# Binding an Acidic, Aromatic Surface: A Nanobody Against a DUF7661 Domain

The surface considered here sets two problems at once. Much of it is a helical stretch where acidic side chains sit among aromatic and aliphatic ones, and a nearby loop adds small hydrophobic residues. Buried acids need partners of opposite charge or good hydrogen bonds, while the hydrophobic patches need side chains whose shape fits them. A binder has to meet both demands with the same few loops.

The target is a DUF7661 domain-containing protein from Gammaproteobacteria, and the binder is a nanobody, which contacts it through three loops, CDR1, CDR2 and CDR3. All the structures and binding effects described below are calculated; none has been measured in the laboratory.

Target sequence: MKFDIYGRKILEVVRSNGEWLALYPGSGGTKRKAEDIVIPEHLSEDELEEYIADVFHEWATPERSEVRRV

Starting nanobody sequence: QVQLQESGGGTVQPGGSLKLSCSAAPEIVSIIRVMGWFRQAPGQEREFVAGINKRFGVTYYADSVKGRFTISRDNAMNAVYLQMNSVKAEDTAVYYCAASEYALYVTEEERYAYWGQGTQVTVSS

Residues are numbered sequentially along each chain as shown, not by an antibody scheme. On the target, the helical residues of interest are Glu50, Tyr51, Asp54, Val55, Phe56, His57, Glu58 and Trp59, and the loop residues are Asp36, Val38, Pro40 and Leu43. Each mutant is compared with the current lead, which at first is the starting nanobody, and replaces it only if its predicted binding is better.

## The CDR3 loop and the CDR2 arginine

The first mutant carries Y102M, a substitution in CDR3. It is a poorer predicted binder than the starting nanobody, which remains the current lead. In the lead, the binder's Tyr102 lies against target Glu58. The model does not place Met102 with any certainty, so no replacement contact can be named. A likely reason is that methionine lacks both the aromatic ring and the polar hydroxyl that tyrosine offers beside a charged residue.

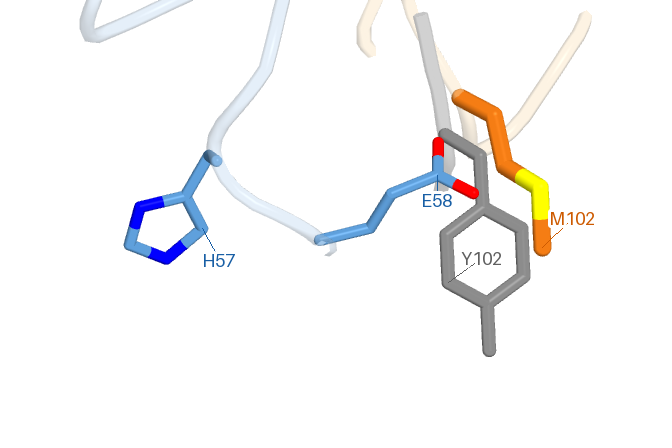
Y102M beside target His57 and Glu58, with the old side chain in gray, the new one in orange and the target's residues in blue. In every panel, a dashed line is a polar contact in that particular model; a bond that most other predictions lack is treated as absent in the text.

The next mutant carries R55W, in CDR2. Predicted affinity decreases greatly, and the lead is retained. Arg55 forms salt bridges with target Glu50 and Asp54 and also rests against Glu50. Trp55 has no reliable modelled position. Tryptophan is large and aromatic but uncharged, so the loss probably reflects two acids left without their positive partner.

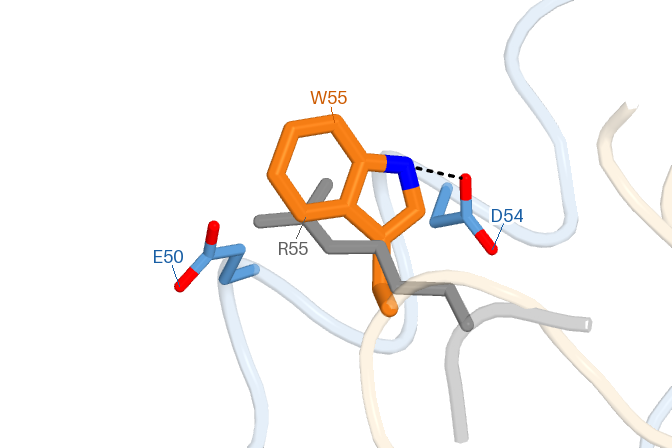
R55W beside target Glu50 and Asp54.

A triple mutant follows, combining Y102I, A103N and L104F, three neighboring substitutions in CDR3. The combination is predicted to be strongly deleterious, and the lead does not change. Before the change, Tyr102 touches target Glu58, Ala103 touches Val55, and Leu104 reaches Asp36, Val55, Phe56, Glu58 and Trp59. None of the three new side chains is positioned dependably. Because the substitutions arrive together, the loss cannot be assigned to one of them, though changing size and polarity at three adjacent sites plausibly disturbs the whole loop.

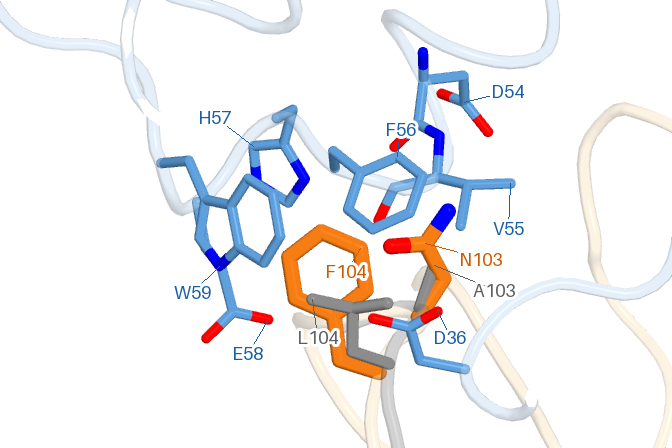
L104F and A103N, laid onto the earlier design's pose, near target Val55, Phe56, Glu58 and Trp59.

## The loop-facing edge and the CDR1 side chain

The mutant V58T changes a CDR2 residue that faces the target's loop. Predicted binding is improved, and this mutant becomes the current lead. Val58 packs against target Val38, Pro40 and Tyr51. Thr58 keeps the contacts with Val38 and Pro40 and makes a hydrogen bond to Tyr51, while the binder's Tyr105 gains a contact with target Asp36. Threonine is close to valine in size but carries a hydroxyl, so the gain may come from adding polarity without giving up the fit.

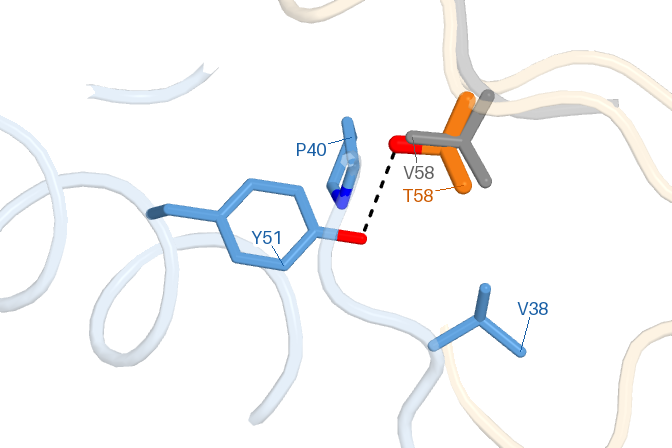
V58T beside target Val38, Pro40 and Tyr51.

With Thr58 in place, the next mutant carries R33Y, in CDR1. The substitution is expected to reduce affinity severely, so the V58T design stays in the lead. Arg33 forms a salt bridge with target Asp54, and it both hydrogen-bonds to and packs against His57. The modelled position of Tyr33 is too uncertain to interpret. Tyrosine could supply an aromatic surface but not the positive charge, and losing that charge opposite Asp54 is the simplest explanation in this background.

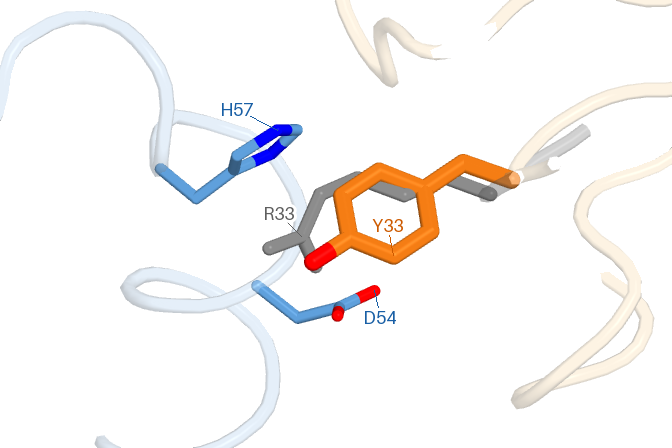
R33Y beside target Asp54 and His57.

Another triple mutant combines R33H in CDR1, F56V in CDR2 and Y102H in CDR3. It is a far poorer predicted binder, and the lead holds. Arg33 serves Asp54 and His57 on the target, Phe56 packs against Glu50, Tyr51 and Asp54, and Tyr102 covers Glu58. No new contact can be assigned to His33, Val56 or His102. The mutant gives up a long charged side chain and two large aromatic ones, and the prediction cannot say which loss matters most.

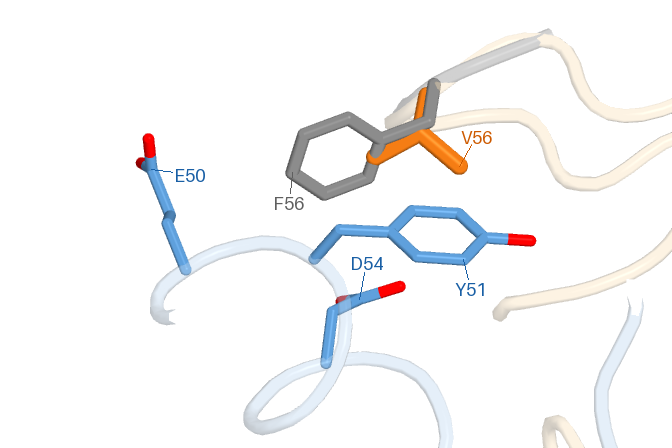
F56V, laid onto the earlier design's pose, near target Glu50, Tyr51 and Asp54.

## Around aspartate 54 and the CDR3 leucine

The mutant N53R places an arginine in CDR2. Predicted binding is much reduced, and the lead is unchanged. Asn53 makes a hydrogen bond to target Asp54; where Arg53 would go is unclear. An arginine facing an aspartate might look favorable, but the binder already directs Arg33 and Arg55 toward Asp54. A third positive charge in the same small space may be repelled by the others.

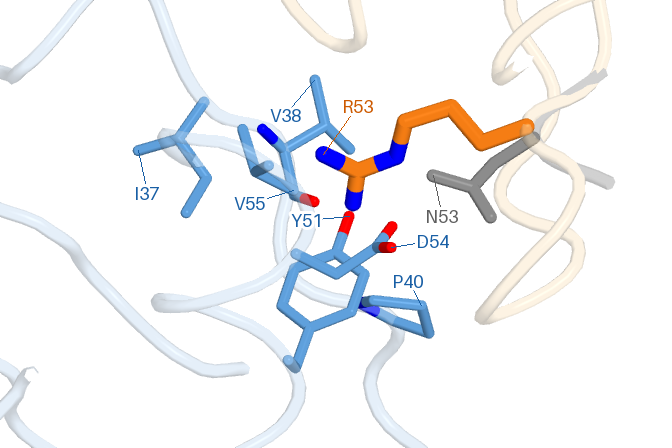
N53R, laid onto the earlier design's pose, near target Tyr51, Asp54 and Val55.

The mutant L104I exchanges one aliphatic residue of CDR3 for its isomer. Even so, the substitution is predicted to be strongly deleterious, and the lead persists. Leu104 touches target Asp36, Val55, Phe56, Glu58 and Trp59, the widest set of contacts made by any binder residue here. Ile104 cannot be placed reliably. The two side chains have the same size and hydrophobicity but branch at different points, which suggests that shape, and not just greasiness, matters at this position.

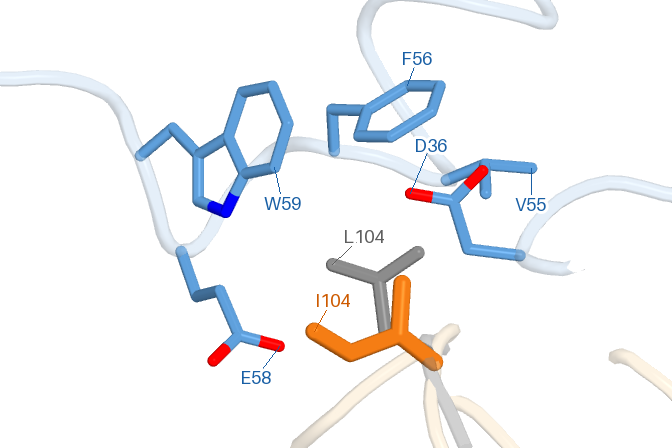
L104I, laid onto the earlier design's pose, near target Asp36, Val55, Phe56, Glu58 and Trp59.

The mutant R33N returns to CDR1. It is expected to lower affinity by a wide margin, leaving the lead as it was. Arg33's salt bridge to target Asp54 and its contacts with His57 have no identifiable successor, because the model is unsure of Asn33. Asparagine is polar but short and uncharged, so it probably cannot stand in for arginine opposite an acid.

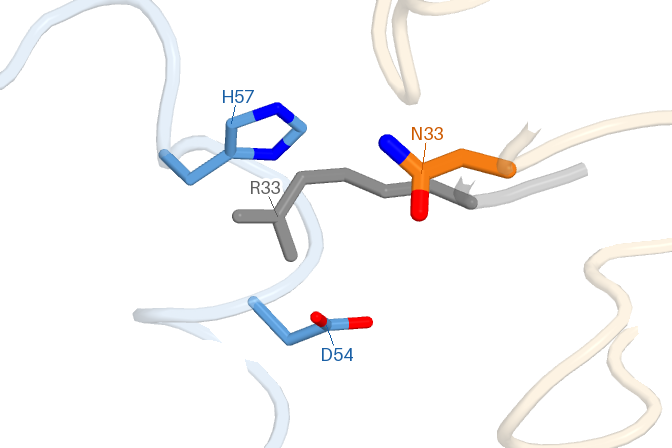
R33N beside target Asp54 and His57.

## Three loops around one helical stretch

The next mutant combines R33Y in CDR1, N53R in CDR2 and A103G in CDR3. Predicted affinity increases, and this mutant becomes the current lead, carrying Thr58 along with the three new residues. Tyr33 packs against target Asp54 and His57, giving up Arg33's salt bridge and hydrogen bond. Arg53 now forms a salt bridge with Asp54, hydrogen-bonds through its side chain to the backbone of Asp54, and packs on Tyr51 and Val55.

In CDR3, Gly103 no longer touches Val55 as Ala103 did, but its backbone hydrogen-bonds to Glu58. The backbones of Glu101 and Leu104 gain hydrogen bonds to His57 and Glu58 respectively, while Tyr105 loses its contact with Asp36. R33Y and N53R were each strongly unfavorable alone, so their value appears to depend on the company they keep. One reading is that the positive charge facing Asp54 has passed from position 33 to position 53, which avoids crowding two arginines there. The share due to A103G is unknown.

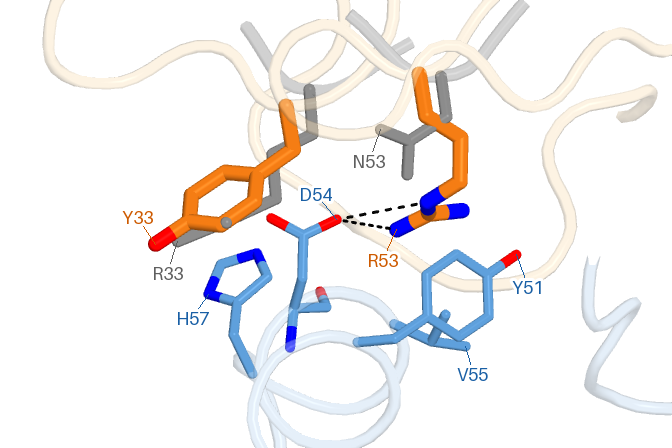
R33Y and N53R beside target Tyr51, Asp54, Val55 and His57.

On this new lead, a mutant combines Y33N in CDR1 with F56Y and T58L in CDR2. Predicted binding is far weaker, and the lead stays in place. Tyr33 had packed on target Asp54 and His57, Phe56 on Glu50, Tyr51 and Asp54, and Thr58 on Val38 and Pro40 with a hydrogen bond to Tyr51. The positions of all three replacements are unresolved. Asn33 lacks an aromatic ring and Leu58 lacks a hydroxyl, either of which could contribute, but the substitutions cannot be separated.

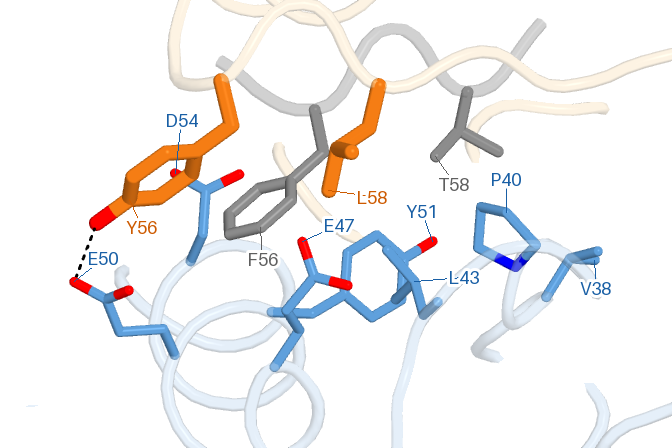
T58L and F56Y near target Val38, Pro40, Glu50, Tyr51 and Asp54.

The following mutant joins F56V in CDR2 to Y102T and G103S in CDR3. This set, too, is predicted to be strongly deleterious, and the lead is kept. Phe56 and Tyr102 had covered Glu50, Tyr51, Asp54 and Glu58 on the target, and the backbone of Gly103 had bonded to Glu58. No dependable contacts replace these. Two aromatic side chains shrink sharply, which probably leaves less packing surface, though the effect of G103S cannot be judged separately.

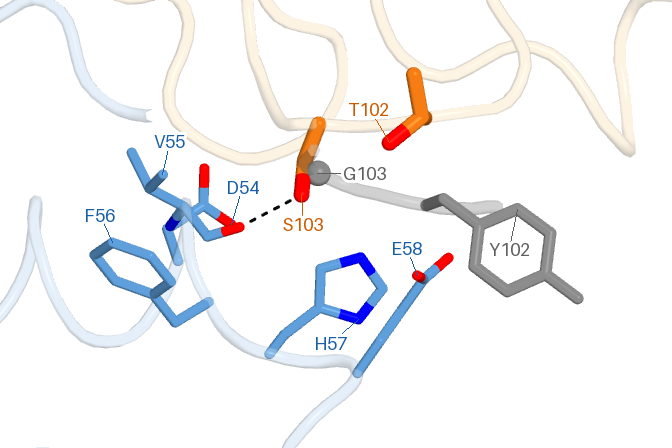
G103S and Y102T near target Val55, Phe56, His57 and Glu58.

## The aromatic contacts of CDR1 and CDR2

The mutant Y33S tests CDR1 alone in the current lead. It is a much poorer predicted binder and does not displace the lead. Tyr33 packs on target Asp54 and His57, whereas Ser33 makes only marginal contact with His57. The binder's Arg53 also loses its packing on Tyr51. Serine is small and has no ring, so it probably leaves a gap where tyrosine had filled space.

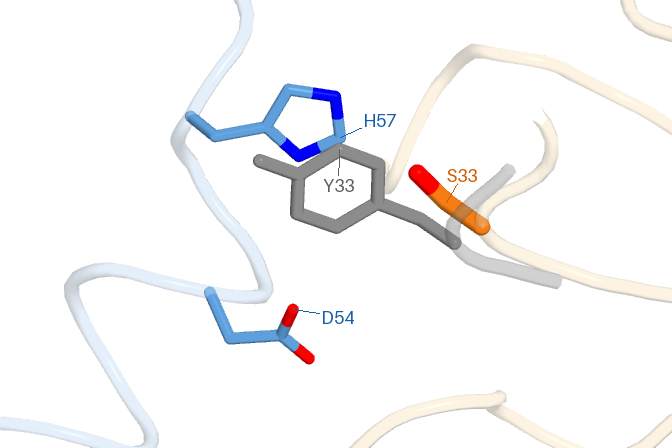
Y33S beside target Asp54 and His57.

The mutant F56R puts a charged side chain in CDR2. Predicted affinity falls steeply, and the lead remains. Phe56 packs against target Glu50, Tyr51 and Asp54; Arg56 has no trustworthy placement. The two acids might seem to invite an arginine, but Arg53 and Arg55 already serve them. The likelier need here is for an aromatic surface, which arginine does not provide.

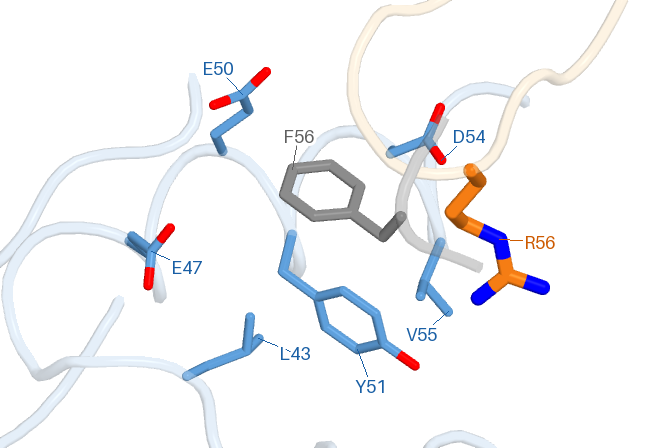
F56R near target Glu50, Tyr51 and Asp54.

## The CDR3 leucine and the edge of the interface

The mutant L104F tests the CDR3 leucine in the current lead. The substitution is expected to reduce affinity greatly, and the lead survives. Here the new contacts are visible: Phe104 still packs on target Asp36, Phe56, Glu58 and Trp59, but loses both its contact with Val55 and the backbone hydrogen bond to Glu58. Tyr105 gains a contact with Asp36, while Thr58 loses one with Val38. The bulkier ring probably fits this pocket less well than leucine does.

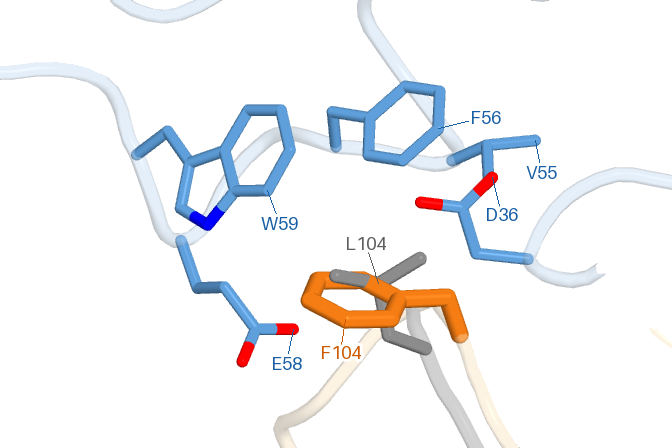
L104F beside target Asp36, Val55, Phe56, Glu58 and Trp59.

The next mutant combines Y33R in CDR1, T58V in CDR2 and E101R in CDR3. Predicted binding is reduced, though not drastically, and the lead carries on. Arg33 regains a salt bridge with target Asp54 and a hydrogen bond to His57. In exchange, Val58 keeps Pro40 and Tyr51 but loses its contact with Val38 and the hydrogen bond to Tyr51, Arg101 has no steady contact in place of Glu101's backbone bond to His57, and Arg53 no longer packs on Tyr51. Arginines at both 33 and 53 may again compete near Asp54, but the three effects are not separable.

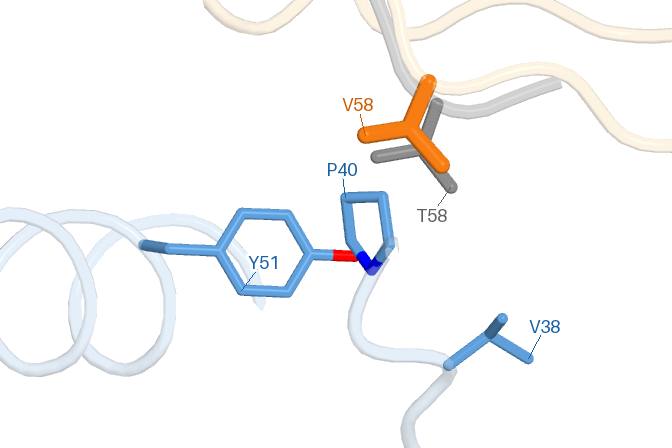
T58V beside target Val38, Pro40 and Tyr51.

A further mutant combines Y33F in CDR1, F56M in CDR2 and L104P in CDR3. Its predicted binding is drastically lower, so the lead is not replaced. The contacts at stake are those of Tyr33 with target Asp54 and His57, of Phe56 with Glu50, Tyr51 and Asp54, and of Leu104 with its broad hydrophobic and acidic surroundings. None of the new residues is modelled securely. Proline stiffens the backbone and may unsettle CDR3, but the other two substitutions could also contribute.

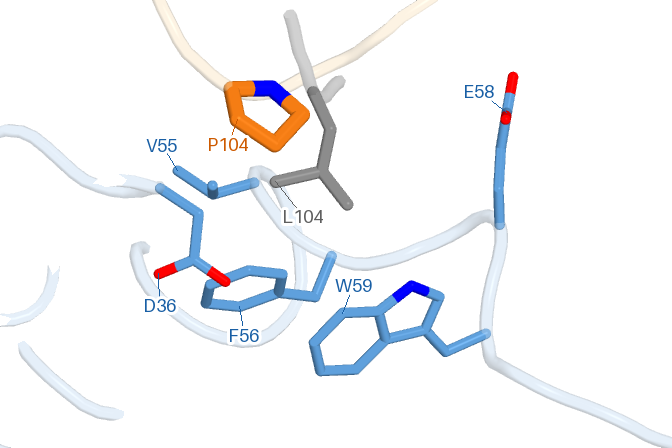
L104P beside target Asp36, Val55, Phe56, Glu58 and Trp59.

## Positions 53 and 103

The mutant R53L removes the CDR2 arginine from the current lead. The change is predicted to be highly deleterious, and the lead stands. Arg53's salt bridge and hydrogen bond to target Asp54 disappear, and Leu53 only grazes Tyr51 and Val55. The backbone hydrogen bonds from Gly103 and Leu104 to Glu58 are lost as well. Leucine is hydrophobic and uncharged, so it probably leaves Asp54 poorly satisfied.

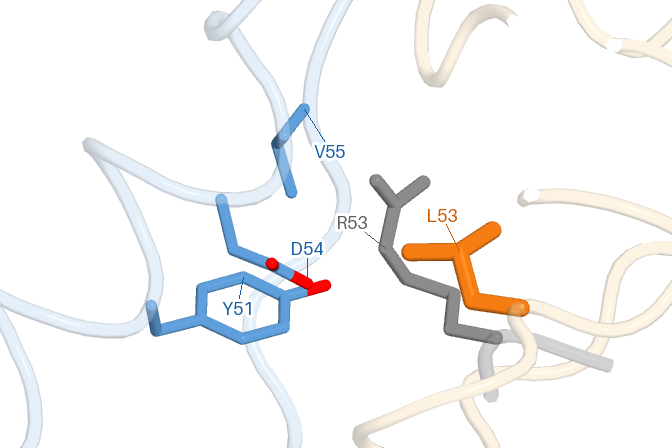
R53L beside target Tyr51, Asp54 and Val55.

The mutant G103R replaces the smallest residue in CDR3 with one of the largest. Predicted binding is severely reduced, and the lead is unaltered. The backbone of Gly103 hydrogen-bonds to target Glu58, and no contact can be stated with confidence for Arg103. Although its charge is opposite to that of Glu58, its bulk probably does not fit where the loop runs close to the target.

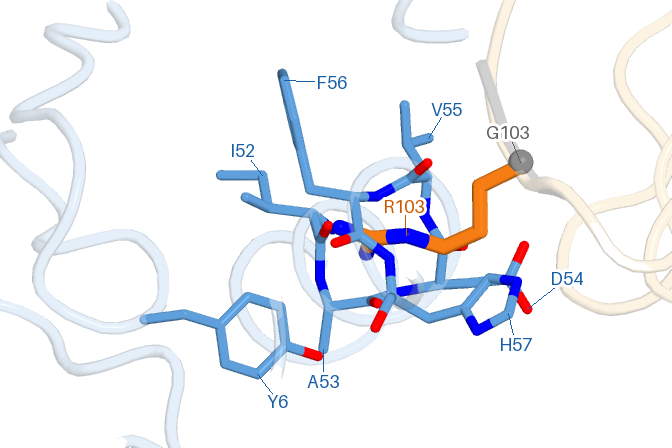
G103R, laid onto the earlier design's pose, near target Asp54, Val55, Phe56 and His57.

The best design overall is therefore the lead that combines V58T with R33Y, N53R and A103G. It is a far better predicted binder than the starting nanobody, although its modelled interface deserves only moderate confidence.

Final nanobody sequence: QVQLQESGGGTVQPGGSLKLSCSAAPEIVSIIYVMGWFRQAPGQEREFVAGIRKRFGTTYYADSVKGRFTISRDNAMNAVYLQMNSVKAEDTAVYYCAASEYGLYVTEEERYAYWGQGTQVTVSS

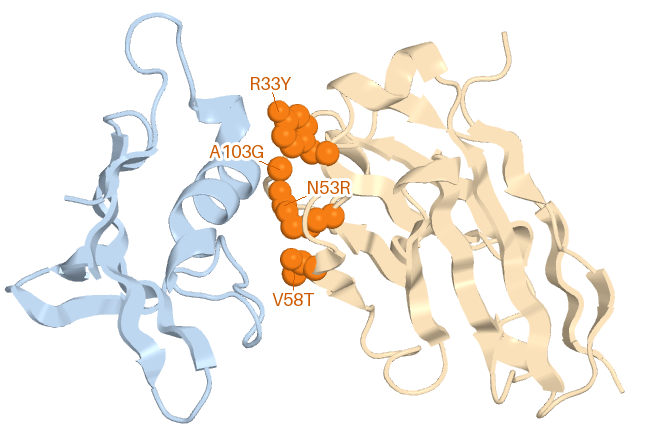
The whole final complex, with the target in pale blue, the binder in pale orange and the side chains that differ from the start as orange spheres.

## What this target wants from a binder

The predictions favor a positive charge facing target Asp54, but supplied in the right place. Arginine at binder position 53 works alongside Tyr33 and Gly103, and replacing it with leucine is costly. Arginine at 33 suits the earlier background, where asparagine and tyrosine each fail alone. Placing arginine at both 33 and 53 is unfavorable in both mutants that do so, although one of them contains other changes. Position 55 also favors arginine, which pairs with Glu50; tryptophan is the only alternative tested.

Aromatic side chains are favored at three places. Tyrosine at 33 suits the final background, where serine is clearly poorer. Phenylalanine at 56 covers Glu50, Tyr51 and Asp54, and arginine does not replace it; valine, tyrosine and methionine appear only in unsuccessful combinations, so their own effects remain uncertain. Tyrosine at 102 sits against Glu58 and is preferred to methionine, while the evidence against isoleucine, histidine and threonine is similarly indirect.

Position 104 wants leucine specifically. Isoleucine and phenylalanine both fail as single substitutions, so neither hydrophobicity nor size alone is enough. Next to it, position 103 favors a very small residue: glycine belongs to the best design, and arginine is strongly disfavored. Whether glycine is truly better than alanine has not been isolated.

At position 58, the predictions favor a compact side chain that also has a hydroxyl. Threonine meets the hydrophobic loop at Val38 and Pro40 while hydrogen-bonding to Tyr51, and it improves on valine when tested alone. Overall, the designs to avoid are those that crowd positive charges around Asp54, strip aromatic cover from the acidic helical surface, or alter the shape of CDR3 where it meets Val55, Phe56, Glu58 and Trp59.